Side-chain swaps in a minibinder against a bacterial DUF4326 protein

The target was a bacterial protein containing a DUF4326 domain, and the sequence used may cover just one domain of it. Its site combined arginine-rich loops with exposed tryptophans, short strands and a neighbouring helical stretch.

Target sequence: MPARLQRQRRKGWTAPDGAIYVGRGSRWGNHWVAWRDTDGECWWVSCGGCHHGPFADREEAHQQAADLYRTDLTTPGPHHTRLIDPVPTPADAWKHLRGRDLMCWCRPDLPCHADILLTIANDQHPAF

Starting minibinder, 74 residues: MSLEKLVEAFFEGELEAEEFLNKVLKKYTVKEIKKELKKALKEGGYLVSDNSEEQVIEDINHEFYEFQPGFRLN

Structure prediction before any mutation:
């Protein structure tokens, strides 16, 4: 079963063979950013001038960032919050990521757009 | 603890971003912290063969953004 992996910064760490990096800077990156308000009371999710929230905690914010990524990936046409062209599609994920382990920097205990990509890439059909 | 050791602990995964930032911003300037982080990245063996320095810097910036939105390495 293909898995979500956390890329590590520590010395001597190397990516497993066949794993694909899907974090920011790749074509698969998530432009939605979870962040904590300066007073520390709540969390937000933002891309450019578009803001979602407030959320009670980090996990909830990261789930929202992943859900927004799902919407971007599965909705045809241009996205107001995306500047990267071309925008990945579910067909792109199925074609290029199927059966592959996916790496990002996100902690394993937090929701991540890599979870969205794993599900879509390994679905037998785009049965939304 | 020295800045170098705090940065090493952060890269090794022994300190999470929030705790790291709280500790270093208490004692050191933003300029000092950025310099040490960049030094560790270039010289500490933390780049992997399929990463660019830019990709790792951007990922650290996003992790820091969660807790210190104005703090960017670049």

The site included the target's loop from R7 to A15, strand residues V33 to R36 and W43, helical R58 and H62, and loop residues R24, W105 and R107. All structures and binding effects here were predicted by computation, not measured. Each design added swaps to the current lead, initially the starting binder; swapped positions always belong to the binder.

1. Carrying L47G+V48P+N51A, the binder was predicted to bind better than the starting design. In this binder loop, L47 had made no lasting contact, whereas G47 formed a backbone hydrogen bond with target R9. V48 had touched only target W13, while P48 nestled against R7, W13 and W105. A51 gave up the asparagine's hydrogen bond to target R7. Flexible glycine beside rigid proline may have fitted the loop to the target, though no swap was isolated. All three were carried forward.

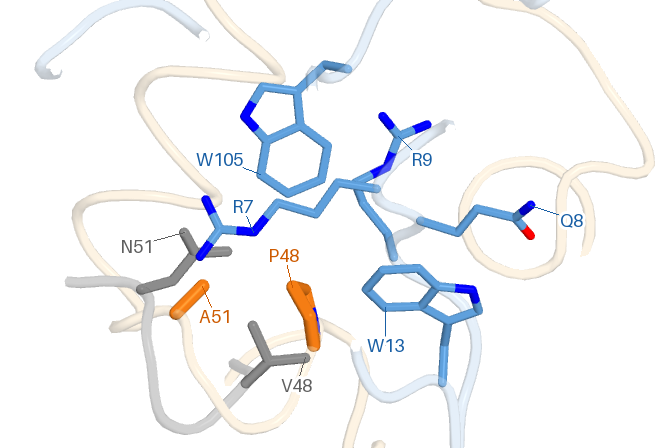
V48P and N51A near target R7, R9, W13 and W105, with old side chains gray, new ones orange and target residues blue. Dashes in these pictures mark polar contacts in a single prediction; the text goes by what most predictions agree on, which may be fewer bonds.

2. F11N+E12D+E66F in the binder: likely a far poorer binder than the current lead, by prediction. No reliable pose emerged. In the lead, F11 of the first helix lay against target R9, and E66 of the fourth helix paired with target R58 and hydrogen-bonded to target H62. Phenylalanine could supply neither of those polar interactions.

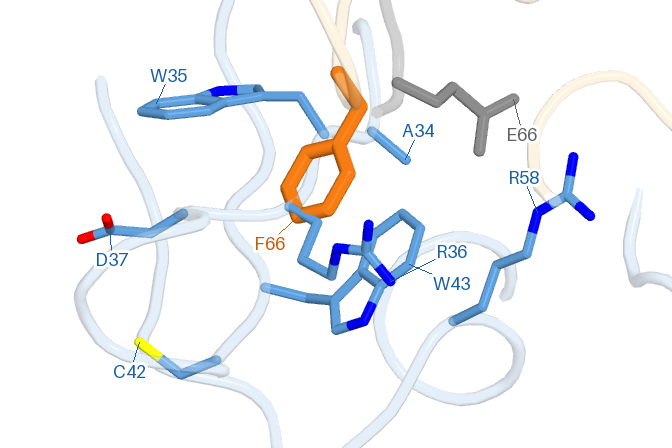
E66F, overlaid on the lead's pose, near target W35, R36, W43 and R58.

3. It seemed that F10Y+D50E+Y65F, placed in the current lead, was inconsequential for predicted binding, and the lead stayed. Y10 still rested on target R9, and F65 on target V33 and W35, suggesting that the hydroxyl mattered little at either ring. E50 kept the salt bridge to target R7 but lost a backbone hydrogen bond to it.

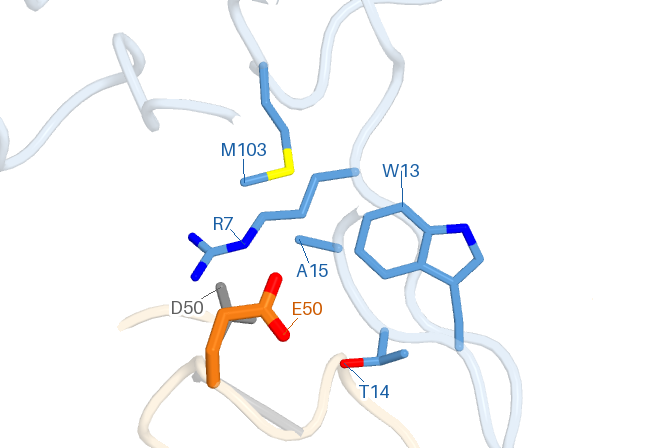
D50E near target R7, W13 and M103.

4. With E18S+S49D+E66D, the binder was predicted to bind far worse than the current lead, and could not be placed with confidence. Serine removed the charge that had paired E18, in the second helix, with target R36. Aspartate shortened the acid facing target R58, and S49 had only grazed the target. The contributions could not be separated.

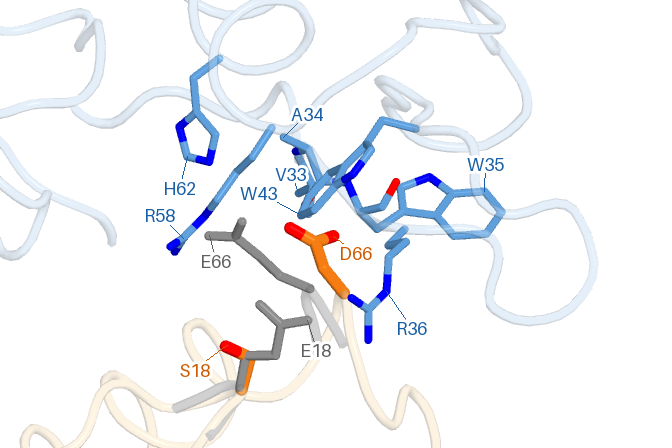
E66D and E18S, overlaid on the lead's pose, near target R36, W43, R58 and H62.

5. E18Q+A51T+E66S gave what was predicted to be a much poorer binder than the current lead. Its placement was uncertain. A51 had been marginal, but the other swaps neutralised the partners of target R36 and R58, plausibly a heavy cost on so basic a surface.

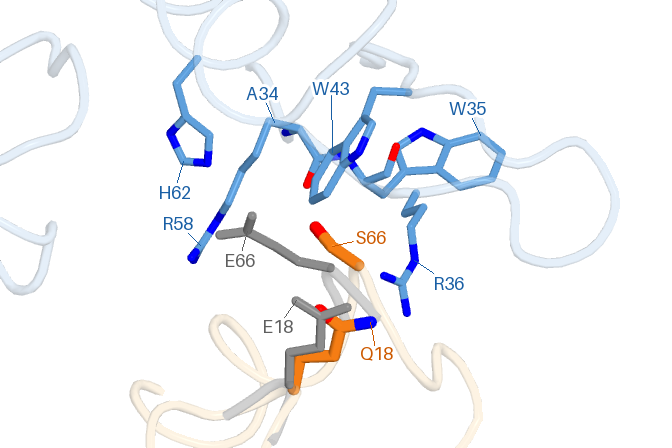
E66S and E18Q, overlaid on the lead's pose, near target R36, W43, R58 and H62.

6. S49Y+V56T+E66D appeared strongly unfavorable to predicted binding. Yet D66 kept the glutamate's contacts, and Y49 gained a backbone hydrogen bond with target W13. T56, in the fourth helix, lost valine's contact with target R9, and binder D59 lost its salt bridge to that arginine while finding other hydrogen bonds. A looser hold on R9 may have contributed; the contacts at 66 did not explain the drop.

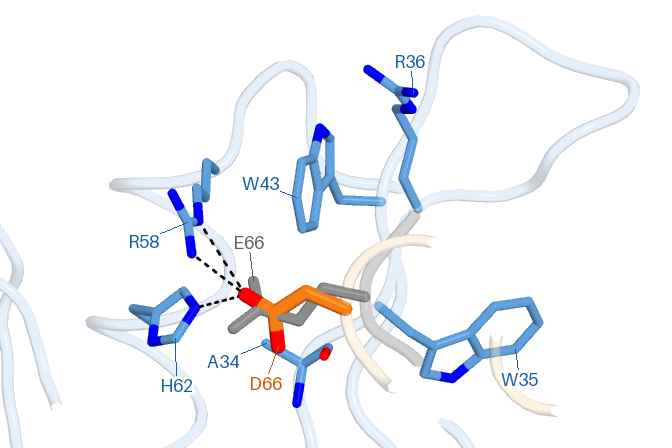
E66D near target R36, W43, R58 and H62.

7. Carrying F11W+E66S+F67E, the binder was expected to bind far worse than the current lead. W11 stayed against target R9 but lost the backbone hydrogen bond with R10. S66 bonded to the target backbone at A34 and R36, without reaching W43, R58 or H62. E67 paired with target R58, but gave up the phenyl ring's fit among R36, W43 and R58. Restoring the charge pair was apparently not enough.

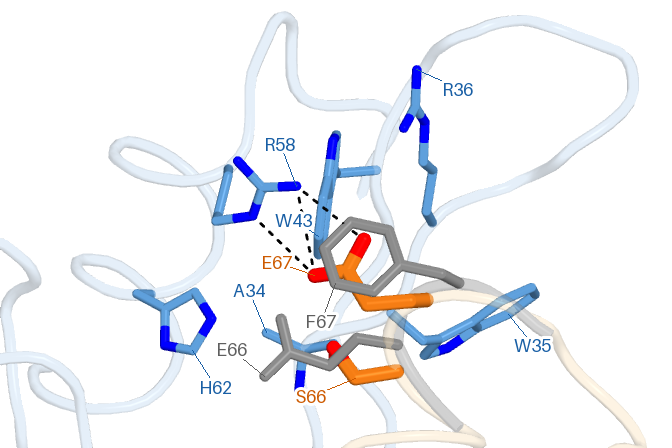
E66S and F67E near target A34, R36, W43 and R58.

8. F10L+E18K+F67A in the binder: predicted to be a far poorer binder than the current lead. None of the new side chains held a lasting contact. The rings that had rested on target R9 and in the R36, W43 and R58 patch were gone, and lysine put a positive charge where glutamate had paired with target R36.

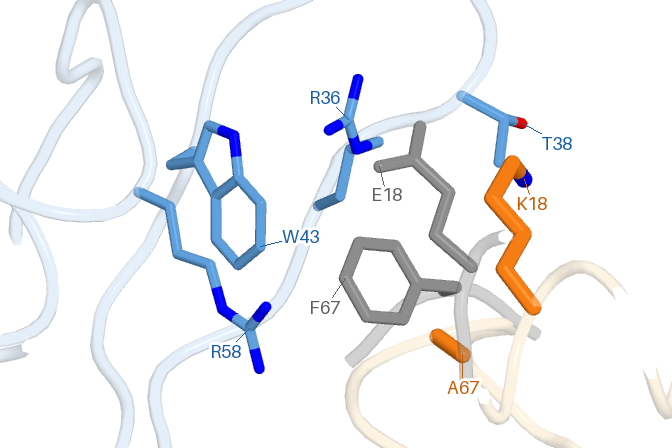
F67A and E18K near target R36, T38, W43 and R58.

9. It seemed that E16N+P48K+E63F was highly unfavorable to predicted binding. No dependable pose was found. The swaps removed the acids that had paired with target R107 and R9, and replaced the loop proline with a lysine, whose charge would probably sit badly beside target R7.

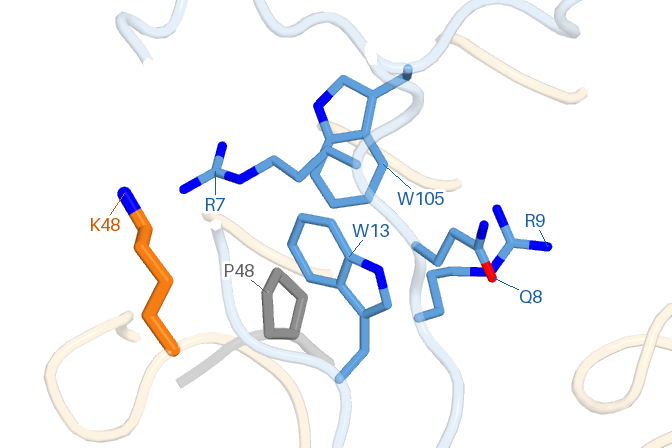
P48K, overlaid on the lead's pose, near target R7, R9, W13 and W105.

10. With E14D+I60V+N61Q, the binder was predicted to bind better than the current lead. The smaller V60, in the fourth helix, lay against target R9 as isoleucine had, while positions 14 and 61 made no lasting contact before or after. Elsewhere, binder E12 settled against target R10 and binder P69 against target W35. The swapped residues' own contacts did not explain the gain. This design became the current lead.

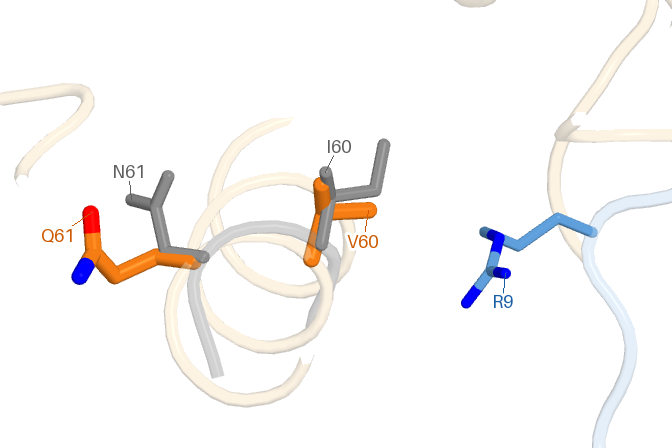
I60V and N61Q near target R9.

11. A9L+E36M+G44E left the binder likely on par with the current lead in the predictions, and was not kept. Helical positions 9 and 36 stayed clear of the target. In the loop, E44 preserved the glycine's hydrogen bond to target K11, as one might expect of a bond made through the backbone.

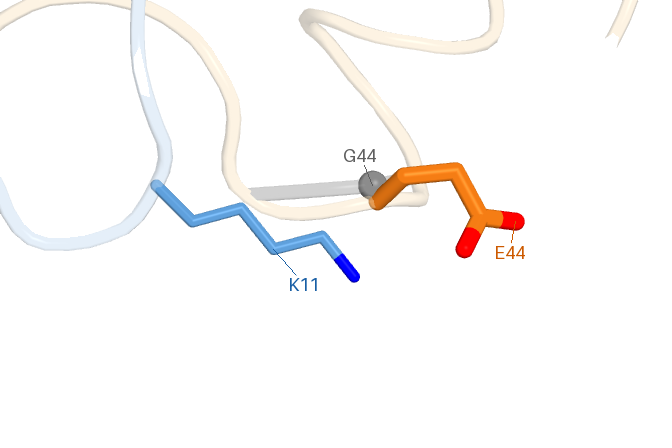
G44E near target K11.

12. E16W+G45Q+F67V appeared very unfavorable to predicted binding. W16 leaned on target R107 and P108 in place of the salt bridge to R107. Q45 only brushed target K11, and neighbouring binder G44 lost its bond to it. V67 made a backbone hydrogen bond to target R36 but seemed too small to cover the ring's patch.

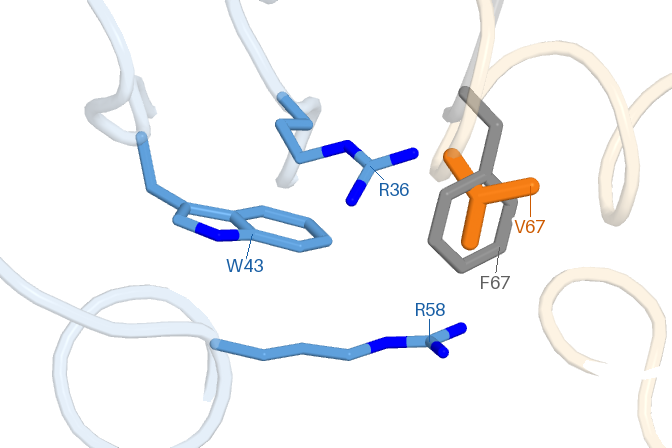
F67V near target R36, W43 and R58.

13. Carrying E12D+D50N+F67K, the binder was predicted to bind far worse than the current lead. Its position on the target was unresolved. D12 shortened the side chain lying along target R10, N50 removed the charge paired with target R7, and K67 brought a cation toward target R36 and R58, where repulsion was plausible.

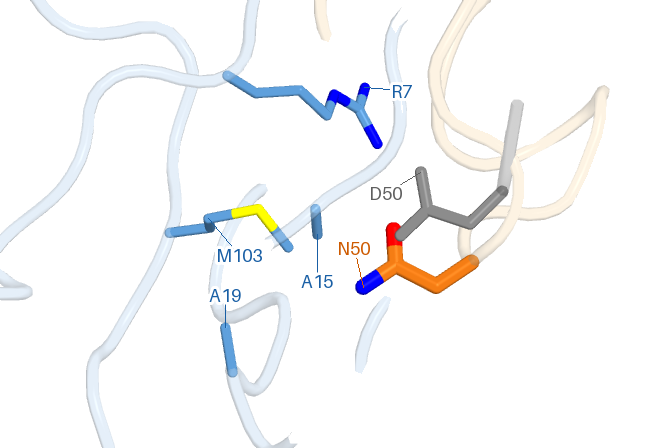
D50N, overlaid on the lead's pose, near target R7, A15 and M103.

14. E12D+A51R+E66M in the binder: expected to be a far poorer binder than the current lead. There was no trustworthy pose to inspect. Methionine offered glutamate's reach without its charge for target R58, R51 added positive charge near target R7, and the side chain at 12 was again shortened.

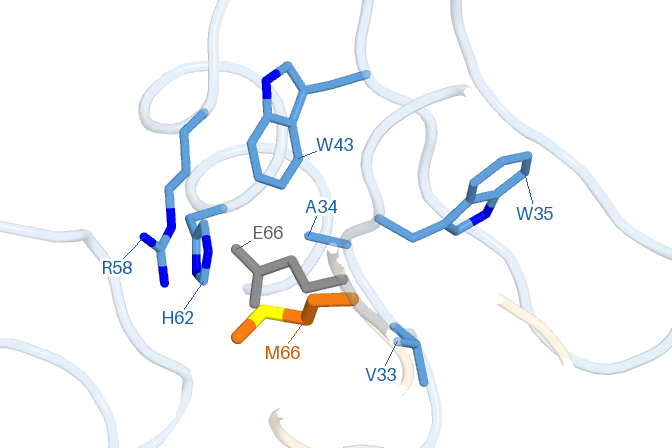
E66M, overlaid on the lead's pose, near target W43, R58 and H62.

15. It seemed that P48Q+H62Q+E66L was sharply unfavorable to predicted binding. The binder found no convincing placement. It had lost the proline seated by target W13 and W105, its own histidine against target R24, and the acid serving target R58 and H62; any of these might have mattered.

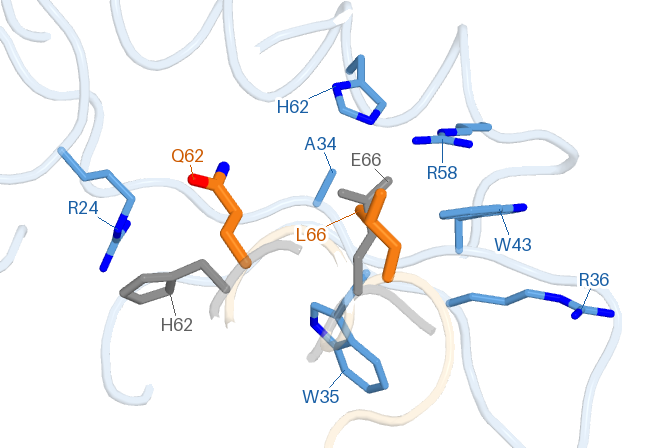
E66L and H62Q, overlaid on the lead's pose, near target R24, W43, R58 and H62.

16. With E12Q+E16L+Y65L, the binder was expected to bind much worse than the current lead. It adopted a different pose. Q12 left target R10, and L16 abandoned target R107 for V33 and W35, the hydrophobic patch formerly covered by binder Y65. L65 held no lasting contact. Losing an acid and a ring together may have let the binder slip.

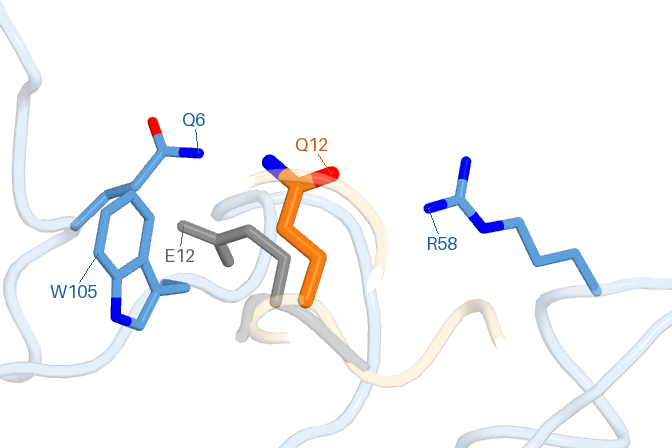
E12Q near target Q6, R58 and W105, with the previous binder overlaid on the new pose.

17. F10Q+G47D+D50E produced what was predicted to be a far weaker binder than the current lead. Its pose could not be established. E50 had been tolerated in design 3, which pointed tentatively to the other swaps: Q10 removed a ring from target R9, and D47 may have strained the backbone where glycine bonded to that same arginine.

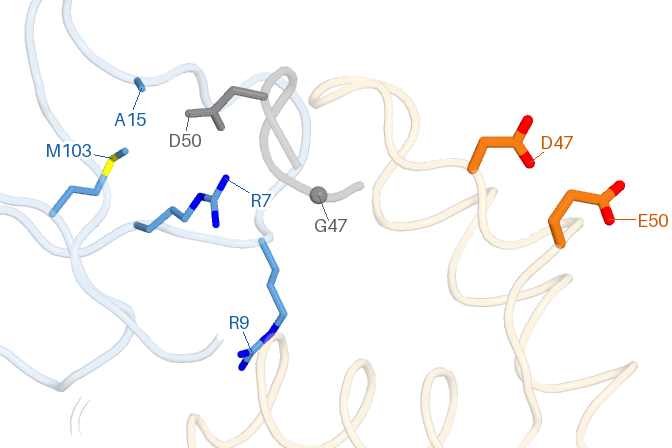
D50E and G47D, overlaid on the lead's pose, near target R7, R9 and M103.

18. F11V+S49A+E66F appeared strongly unfavorable to predicted binding. No pose was reliable. S49 had scarcely met target W13 and T14, so the likelier costs were the ring at 11 against target R9 and the acid at 66 facing target R58.

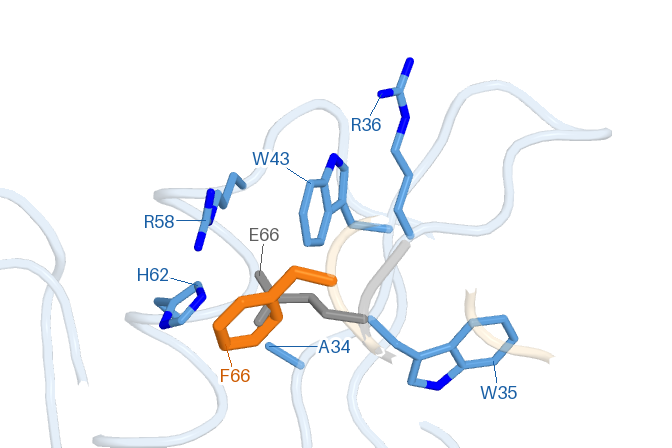
E66F, overlaid on the lead's pose, near target R36, W43, R58 and H62.

The best overall was design 10, carrying L47G+V48P+N51A from design 1 plus E14D+I60V+N61Q. It was predicted to bind far better than the start, with a confidently modelled interface.

Final sequence: MSLEKLVEAFFEGDLEAEEFLNKVLKKYTVKEIKKELKKALKEGGYGPSDASEEQVIEDVQHEFYEFQPGFRLN

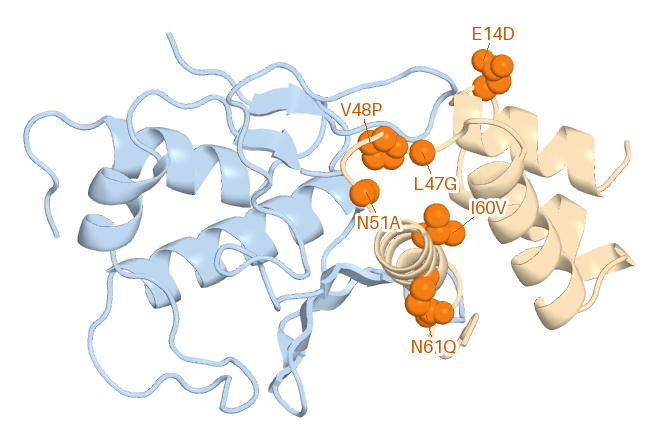
The final complex, with the target pale blue, the binder pale orange and side chains differing from the start as orange spheres.

The predictions favored a binder that met this target's arginines with both acids and nonpolar surfaces. Target R9 was enclosed by binder F10, F11, V56 and V60, with D59 and E63 supplying charge. Binder E16, E18 and D50 paired with target R107, R36 and R7, while G47 and P48 fitted the loop against target R9, W13 and W105. On the strand side, the predictions favored an aromatic at binder 65 over target V33 and W35, glutamate at 66 for target R58 and H62, and phenylalanine at 67 against target R36, W43 and R58.

Every design that changed 66 or 67 was predicted to bind far worse, even with aspartate at 66, although other swaps always came along. The predictions argued against removing interface acids, trading the rings for nonaromatic side chains, or placing positive charge near the target's arginines. They left room for exchanging phenylalanine and tyrosine at binder 10 and 65, and for variation at binder 9, 36 and 44.